# Mutating a minibinder against a bacterial cold-shock domain

The surface that this minibinder covers belongs to a bacterial protein containing a cold-shock domain (CSD). Its β-strands display aromatic side chains, and a short helix and several loops border them with further rings and positive charges.

Target sequence: MLTGTVHQFNKQKGYGFITPDDHGRDLFVHFSAIVTPGFKTLDEGQRVRFVEIEGKRGMQAVEVEPLNREPND

Starting binder, 86 residues: SSKELEERMLRIVREGKNESFATLLEKLKKFVKENGSKIKAEIREILEGSVKDAEEAHEKGDFNEYFDHEDFRAQAAQLAEAIGKQ

In silico complex, binder last:
Amino acid sequence: MLTGTVHQFNKQKGYGFITPDDHGRDLFVHFSAIVTPGFKTLDEGQRVRFVEIEGKRGMQAVEVEPLNREPND
Amino acid sequence: SSKELEERMLRIVREGKNESFATLLEKLKKFVKENGSKIKAEIREILEGSVKDAEEAHEKGDFNEYFDHEDFRAQAAQLAEAIGKQ
């Protein structure tokens, strides 16, 4: 389980990139890999935790979860 | 009803798997035009942008390794689900 910061996320296309804290190489993230309930999206600068894997689109982030998101209030 | 809107949009996406991409885009543009006032503004803005981006990519042959026709259909389905839960 790694942590990082959302570098960019295109809400219209549903993908973006995460910069891991432990290295500078950005990881691709598809909206389907985001585990939050509801509409799966991210904001630039958002802090996240994730698992890094090698997939068909190169190195990717999966099981992506916001670090600062509170559970349902 | 928001669930009816979701079902109608999902039907368009499902039918689009067996139709030309241009036909899918035309149906989605019509759906947004006819039902936009019933869609929460945040969702509507993303949907309108998504359709516009896909139309431009289709016209220019500009889909890429990060965003292809299947990715657009998946995003449209997620937007339909968001409409049903608004």

A binder loop lays Tyr66 and Phe67 over a target patch formed by Lys13, Tyr15, Phe17 and Phe28. The binder's fourth helix runs past target His30, Phe31 and Phe39, while its third helix meets target Gln12, Lys13 and Phe39.

All structures and effects described here come from computational prediction of the interface, not from measurement. Each mutant is made from the current lead, the best binder design up to that point.

## Glu6 to Met, Phe67 to Tyr

Computed binding goes down with Met6 and Tyr67. Position 6, in the first helix, makes no lasting target contact in either form, and Tyr67 rests against target Lys13 and Tyr15 just as phenylalanine does. The contacts do not explain the decline, and neither mutation can be blamed alone.

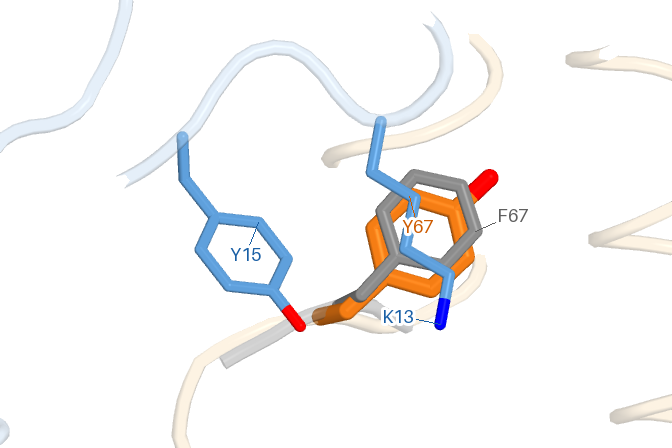
Binder Phe67 to Tyr beside target Lys13 and Tyr15, with the old side chain gray, the new one orange and target residues blue. In every panel, a dashed line is a polar contact in that particular model; the discussion ignores those that don't recur across predictions.

## Phe67 to Ile, Leu79 to Arg

The mutant with Ile67 and Arg79 underperforms badly in silico. In the current lead, Phe67 touches target Lys13 and Tyr15, and Leu79 lies against target Phe39; the mutant has no reliable docked arrangement. Losing a ring from one patch or bringing charge to the other could be responsible.

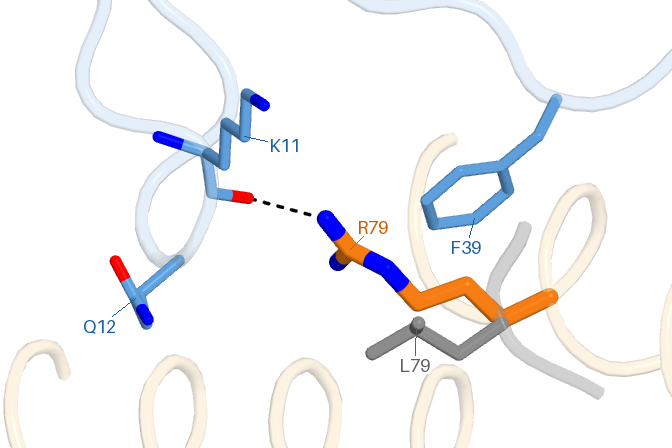
Binder Leu79 to Arg near target Lys11, Gln12 and Phe39.

## Ile46 to Leu, Ser50 to Met

Placing Leu46 and Met50 in the third helix sends computed binding sharply down. Ile46 normally touches target Phe39, while Ser50 hydrogen-bonds to the backbone of target Gln12. The mutant's placement is uncertain. A serine so near the target's main chain may leave little room for methionine, though altered branching at position 46 could also matter.

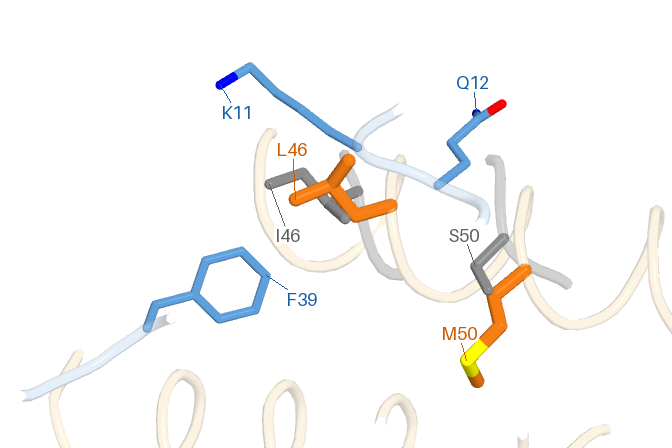
Binder Ile46 to Leu and Ser50 to Met with target Lys11, Gln12 and Phe39.

## Asn18 to Thr, Asp53 to Ile

Computed binding is essentially unchanged with Thr18 and Ile53, so the starting design remains the current lead. Position 18 has no persistent target partner. Ile53, in the third helix, keeps the aspartate's contact with target Lys13 and adds target Gln12, while binder Tyr66 loses touch with target Phe17. The negative charge at position 53 appears dispensable.

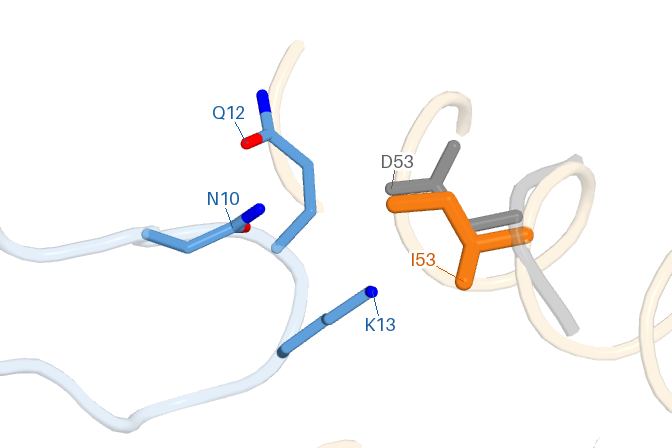
Binder Asp53 to Ile beside target Asn10, Gln12 and Lys13.

## Tyr66 to Met, Ala82 to Phe

With Met66 and Phe82, computed binding falls steeply. Tyr66 ordinarily spans target Tyr15, Phe17 and Phe28, and Ala82, in the fourth helix, meets target Phe39. No dependable complex emerges for the mutant. A flexible methionine may substitute poorly for a flat ring, and phenylalanine may crowd a space suited to a methyl group.

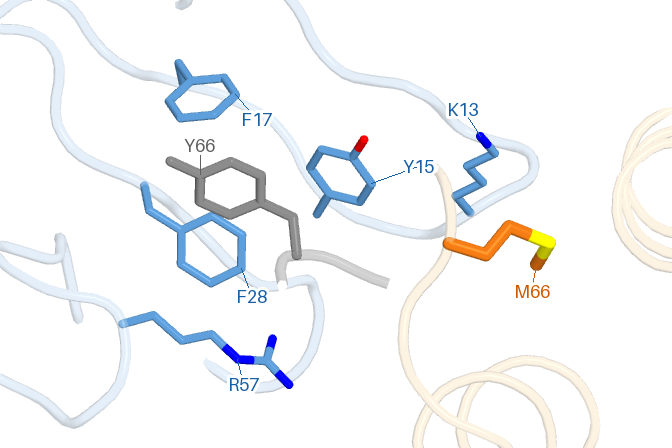
Binder Tyr66 to Met, overlaid on the earlier design's pose, with target Tyr15, Phe17 and Phe28.

## Tyr66 to Val, Ala82 to Gln

Val66 with Gln82 also underperforms by a wide margin in silico, again without a trustworthy docking geometry. Valine is probably too short to cover the target's aromatic cluster, and glutamine brings a longer, polar group toward target Phe39. Because the same positions change together again, their effects remain entangled.

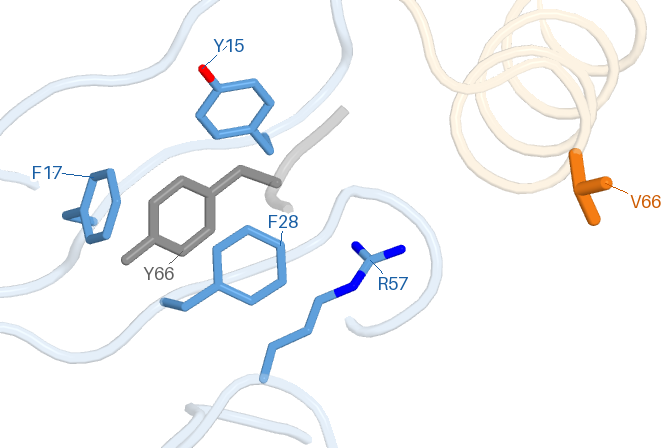
Binder Tyr66 to Val, overlaid on the earlier design's pose, with target Tyr15, Phe17, Phe28 and Arg57.

## Lys29 to Arg, Glu65 to Arg, Ala74 to Met

Computed binding goes up with Arg29, Arg65 and Met74, and this mutant becomes the current lead. In the loop, Arg65 keeps the main-chain hydrogen bond that glutamate makes to target Arg57, and now also lies against that residue and bonds to its backbone. The main chain of binder Tyr66 gains a bond to the same arginine.

In the fourth helix, Met74 reaches target His30 and Phe31, where alanine touches only the latter. Position 29, in the second helix, makes no lasting target contact. Fuller packing and a better secured loop plausibly account for the gain, although the mutations arrive together.

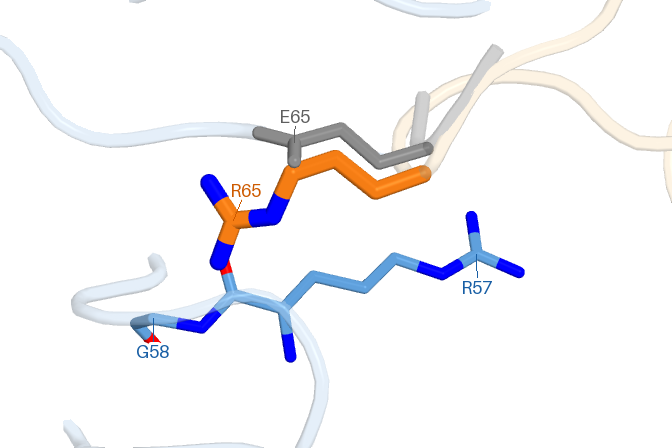
Binder Glu65 to Arg beside target Arg57 and Gly58.

## Ser50 to Tyr, Asp68 to Ala

The combination of Tyr50 and Ala68 drives computed binding far down, and the mutant cannot be placed with confidence. Loop residue Asp68 only grazes target Arg57, whereas Ser50 sits against target Gln12. Crowding by a large side chain at position 50 is again a reasonable, unproven explanation.

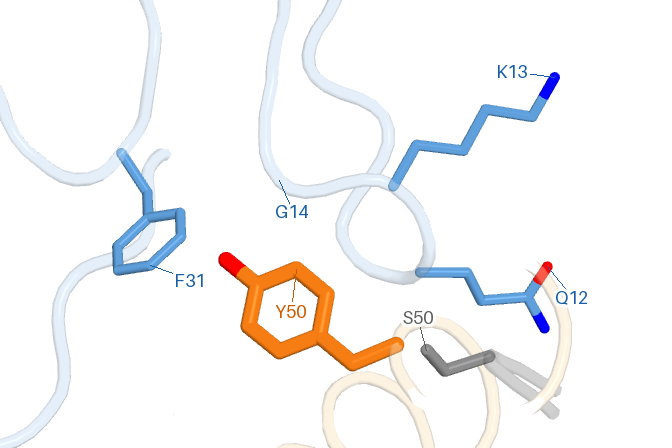
Binder Ser50 to Tyr with target Gln12, Lys13, Gly14 and Phe31.

## Asp53 to Leu, Gln78 to Phe, Leu79 to Phe

Carrying Leu53, Phe78 and Phe79, this mutant greatly underperforms in silico. Leu53 adds contact with target Gln12, and Phe79 stays on target Phe39. Phe78 preserves the glutamine's packing against target Phe31, Phe39 and Lys40 but cannot make its hydrogen bond to that lysine's backbone. Binder Tyr66 also loses its bond to target Arg57. Added hydrophobic surface seems not to compensate for these polar links.

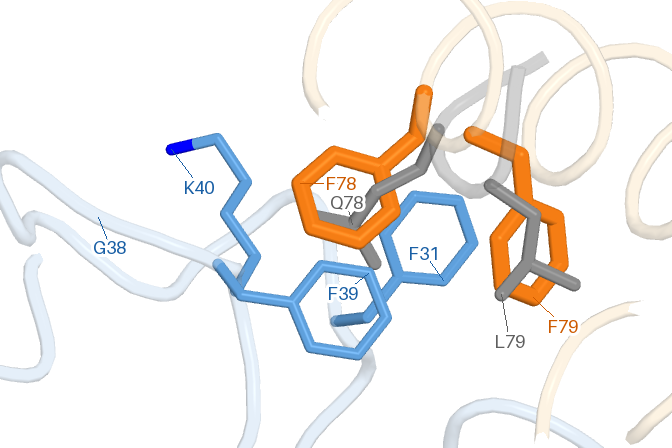
Binder Gln78 to Phe and Leu79 to Phe with target Phe31, Gly38, Phe39 and Lys40.

## Ser50 to Leu, Gln78 to Trp

A large drop in computed binding accompanies Leu50 and Trp78. The original side chains hydrogen-bond to the target backbone at Gln12 and Lys40, respectively. Both replacements are bulkier and more hydrophobic and may fit poorly there, but the modelled complex is too uncertain to show their contacts.

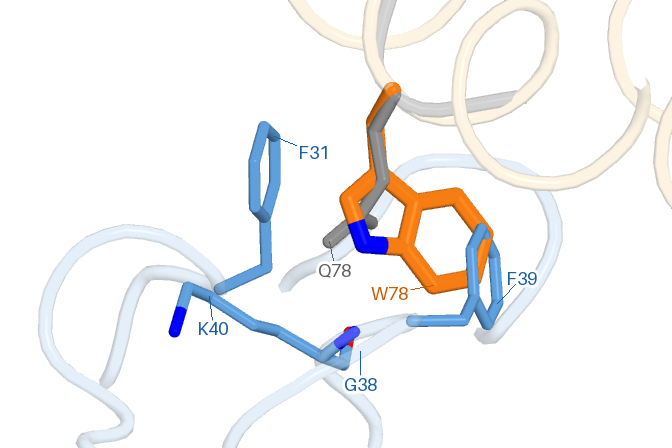
Binder Gln78 to Trp, superposed on the earlier design's pose, with target Phe31, Gly38, Phe39 and Lys40.

## Tyr66 to Glu, Phe67 to Glu, Gln78 to Ala

Glu66, Glu67 and Ala78 together take computed binding far below that of the current lead, leaving no credible bound arrangement. The mutations remove both loop rings and the amide that bonds to target Lys40. Although target Lys13 and Arg57 offer positive charge nearby, carboxylates apparently cannot make up for these losses.

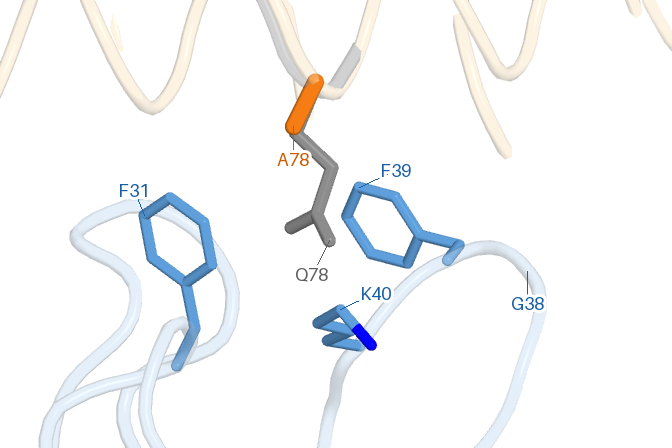
Binder Gln78 to Ala, superposed on the earlier design's pose, with target Phe31, Gly38, Phe39 and Lys40.

## Arg65 to Glu, Gln75 to Tyr

Restoring Glu65 while introducing Tyr75 gives a mutant that underperforms in silico. Tyr75, in the fourth helix, retains the glutamine's hydrogen bond to the backbone of target Lys11 and spreads onto target Gln12, Gly14 and Phe39. However, Glu65 keeps only its main-chain bond to target Arg57, binder Tyr66 loses its own, and binder Met74 leaves target His30. Undoing those earlier gains may outweigh the tyrosine's broader footprint.

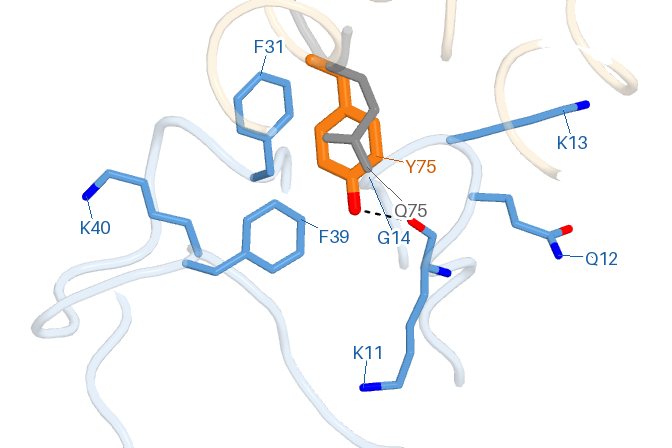
Binder Gln75 to Tyr with target Lys11 through Gly14, Phe31, Phe39 and Lys40.

## Lys38 to Leu, Phe67 to Tyr

The mutant with Leu38 and Tyr67 outperforms the current lead in silico and replaces it. Position 38, in the second helix, has no stable target contact before or after. Tyr67 keeps the ring on target Lys13 and Tyr15. Nearby, binder Asp68 gains a salt bridge to target Arg57 as binder Tyr66 loses its bond to that residue.

Phe67 to Tyr earlier accompanies a decline, so either its effect depends on the surrounding sequence or its companion mutations drive the outcomes.

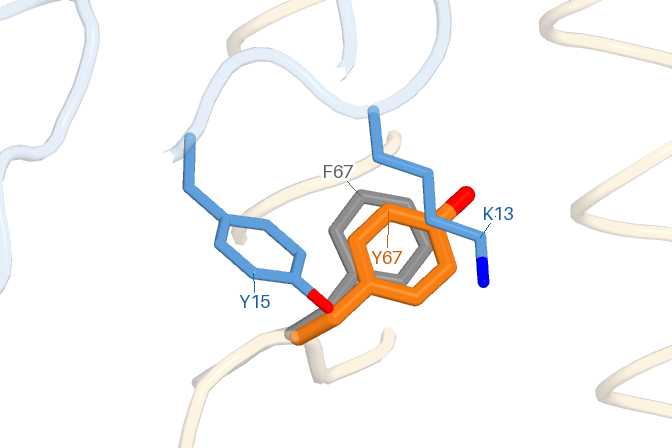
Binder Phe67 to Tyr against target Lys13 and Tyr15.

## Tyr66 to Leu, Met74 to Trp, Gln78 to Tyr

Computed binding goes down heavily with Leu66, Trp74 and Tyr78. Leu66 regains the main-chain bond to target Arg57 but no longer reaches target Phe17. Trp74 extends to target Ser32, and Tyr78 preserves the glutamine's contacts, including its hydrogen bond. Elsewhere, binder Asp71 loses its bond to target His30, and binder Asp53 parts from target Lys13. Thinner coverage of the aromatic cluster, or displacement by the larger helix residues, may be the cause.

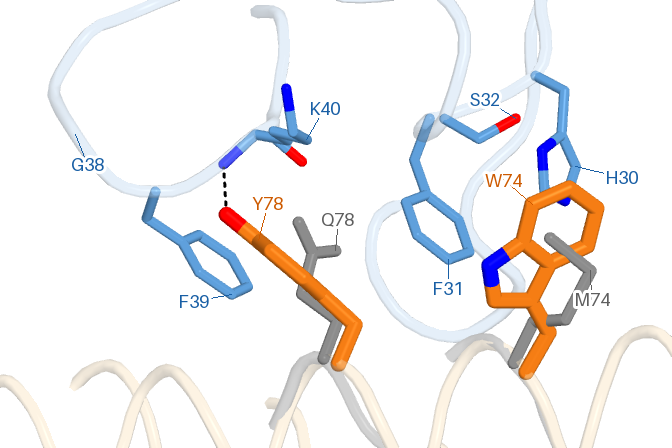
Binder Gln78 to Tyr and Met74 to Trp with target His30, Phe31, Ser32, Phe39 and Lys40.

## Asp71 to Glu, Leu79 to Tyr

Pairing Glu71 with Tyr79 lowers computed binding severely and leaves the docking unresolved. In the current lead, Asp71 of the fourth helix hydrogen-bonds to target His30 and forms a salt bridge with target Arg57. Glutamate keeps the charge, but its extra methylene may misplace the carboxylate. Tyrosine could equally be too large for the leucine's place on target Phe39.

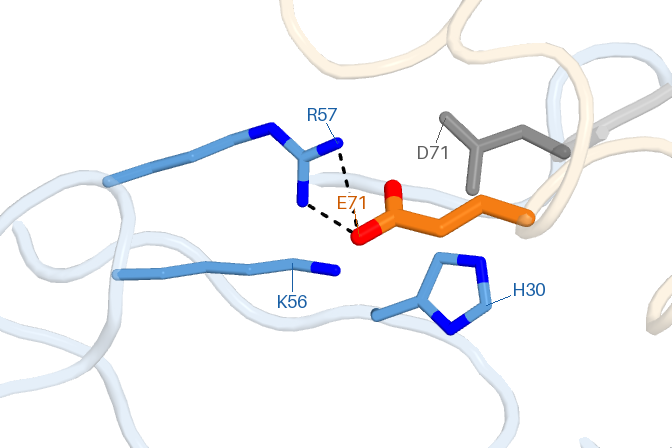
Binder Asp71 to Glu with target His30, Lys56 and Arg57.

## Tyr67 to Asp, Asp71 to Tyr

In silico, the mutant bearing Asp67 and Tyr71 underperforms drastically, with no well-defined complex. The exchange removes a ring from target Lys13 and Tyr15 and a carboxylate from target His30 and Arg57. Overall composition is unchanged, which suggests that where each group sits is what matters.

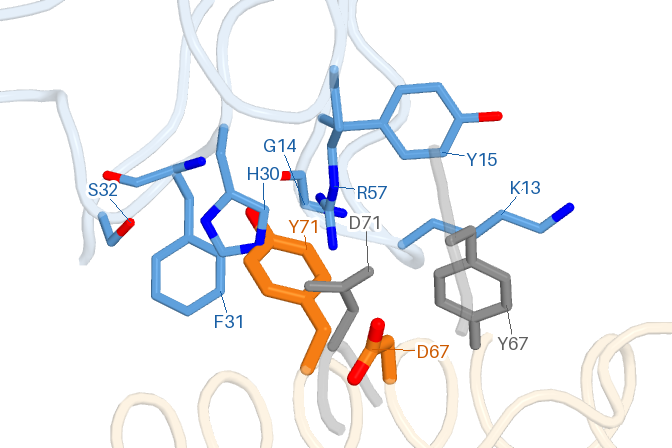
Binder Asp71 to Tyr and Tyr67 to Asp, overlaid on the earlier design's pose, with target Lys13, Tyr15, His30 and Arg57.

## Ser50 to Ala, Asp68 to Thr

Ala50 and Thr68 raise computed binding, and both pass into the current lead. Alanine still touches target Gln12, without the serine's hydrogen bond. Thr68 gives up the aspartate's salt bridge and has no lasting target contact, while the loop's main-chain bond to target Arg57 shifts from binder Arg65 to Tyr66. The contacts alone do not explain the gain; alanine's preference for helices or a resettled loop might.

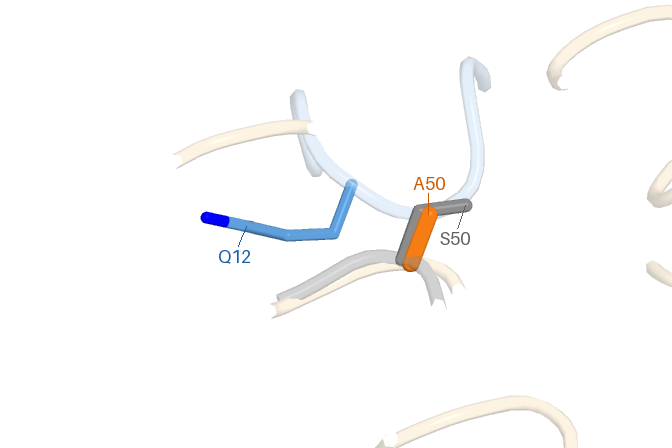
Binder Ser50 to Ala beside target Gln12.

## Gly49 to Thr, Gln75 to Trp

With Thr49 and Trp75, computed binding goes down sharply. Thr49, in the third helix, presses on target Gln12, which glycine only brushes. Trp75 covers target Lys11 through Gly14, Phe31 and Phe39, and bonds to the target backbone at Gln12 instead of Lys11. Meanwhile, binder Ile46 and Asp53 lose target Phe39 and Lys13, respectively, suggesting that the added bulk pushes the third helix away.

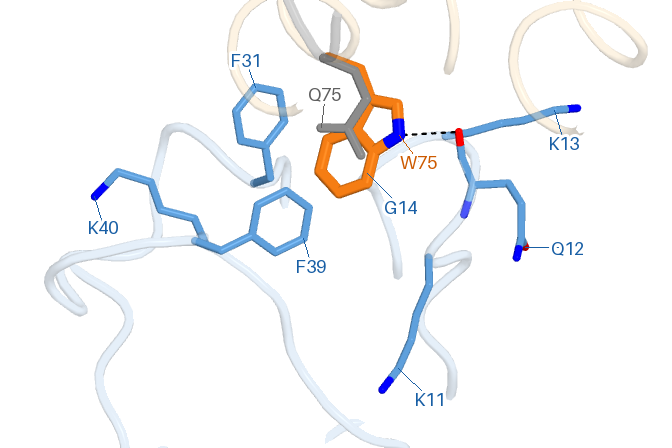
Binder Gln75 to Trp with target Lys11 through Gly14, Phe31, Phe39 and Lys40.

## The resulting design and the target's preferences

The best design overall carries Lys29 to Arg, Lys38 to Leu, Ser50 to Ala, Glu65 to Arg, Phe67 to Tyr, Asp68 to Thr and Ala74 to Met. It far outperforms the starting binder in silico, and its interface is predicted with confidence.

Final sequence: SSKELEERMLRIVREGKNESFATLLEKLRKFVKENGSLIKAEIREILEGAVKDAEEAHEKGDFNRYYTHEDFRMQAAQLAEAIGKQ

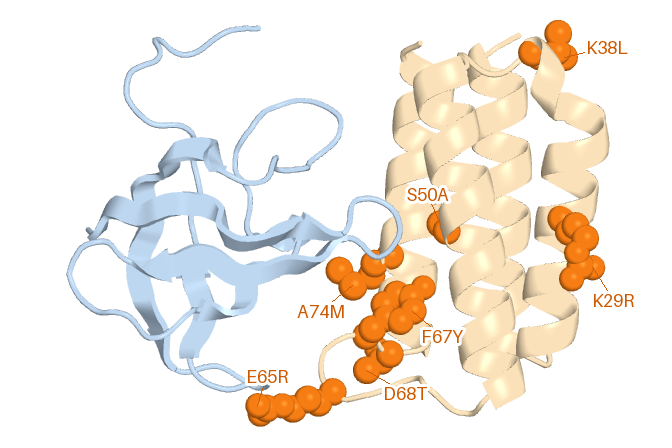
The whole final complex, with the target pale blue, the binder pale orange and side chains that differ from the start as orange spheres.

The predictions favor aromatic rings in the binder loop: Tyr66 across target Tyr15, Phe17 and Phe28, and tyrosine or phenylalanine at position 67 against target Lys13 and Tyr15. They favor binder Asp71 between target His30 and Arg57, supported by a loop backbone that hydrogen-bonds to that arginine. Binder Arg65 and Met74, the latter covering target His30 and Phe31, belong to the preferred combination.

Along the binder's helices, the predictions prefer glutamines at positions 75 and 78, bonding to the target backbone at Lys11 and Lys40. Aliphatic side chains suit target Phe39, as binder Ile46, Leu79 and Ala82 illustrate, and a small residue suits binder position 50 beside target Gln12.

The changes to avoid, by these predictions, are removing the loop rings, replacing Asp71, enlarging positions 50 or 82, putting charge at 79, and placing rings at 75, 78 or 79, even when they touch more of the target. Since every mutant combines mutations, each of these preferences is an inference rather than an isolated effect.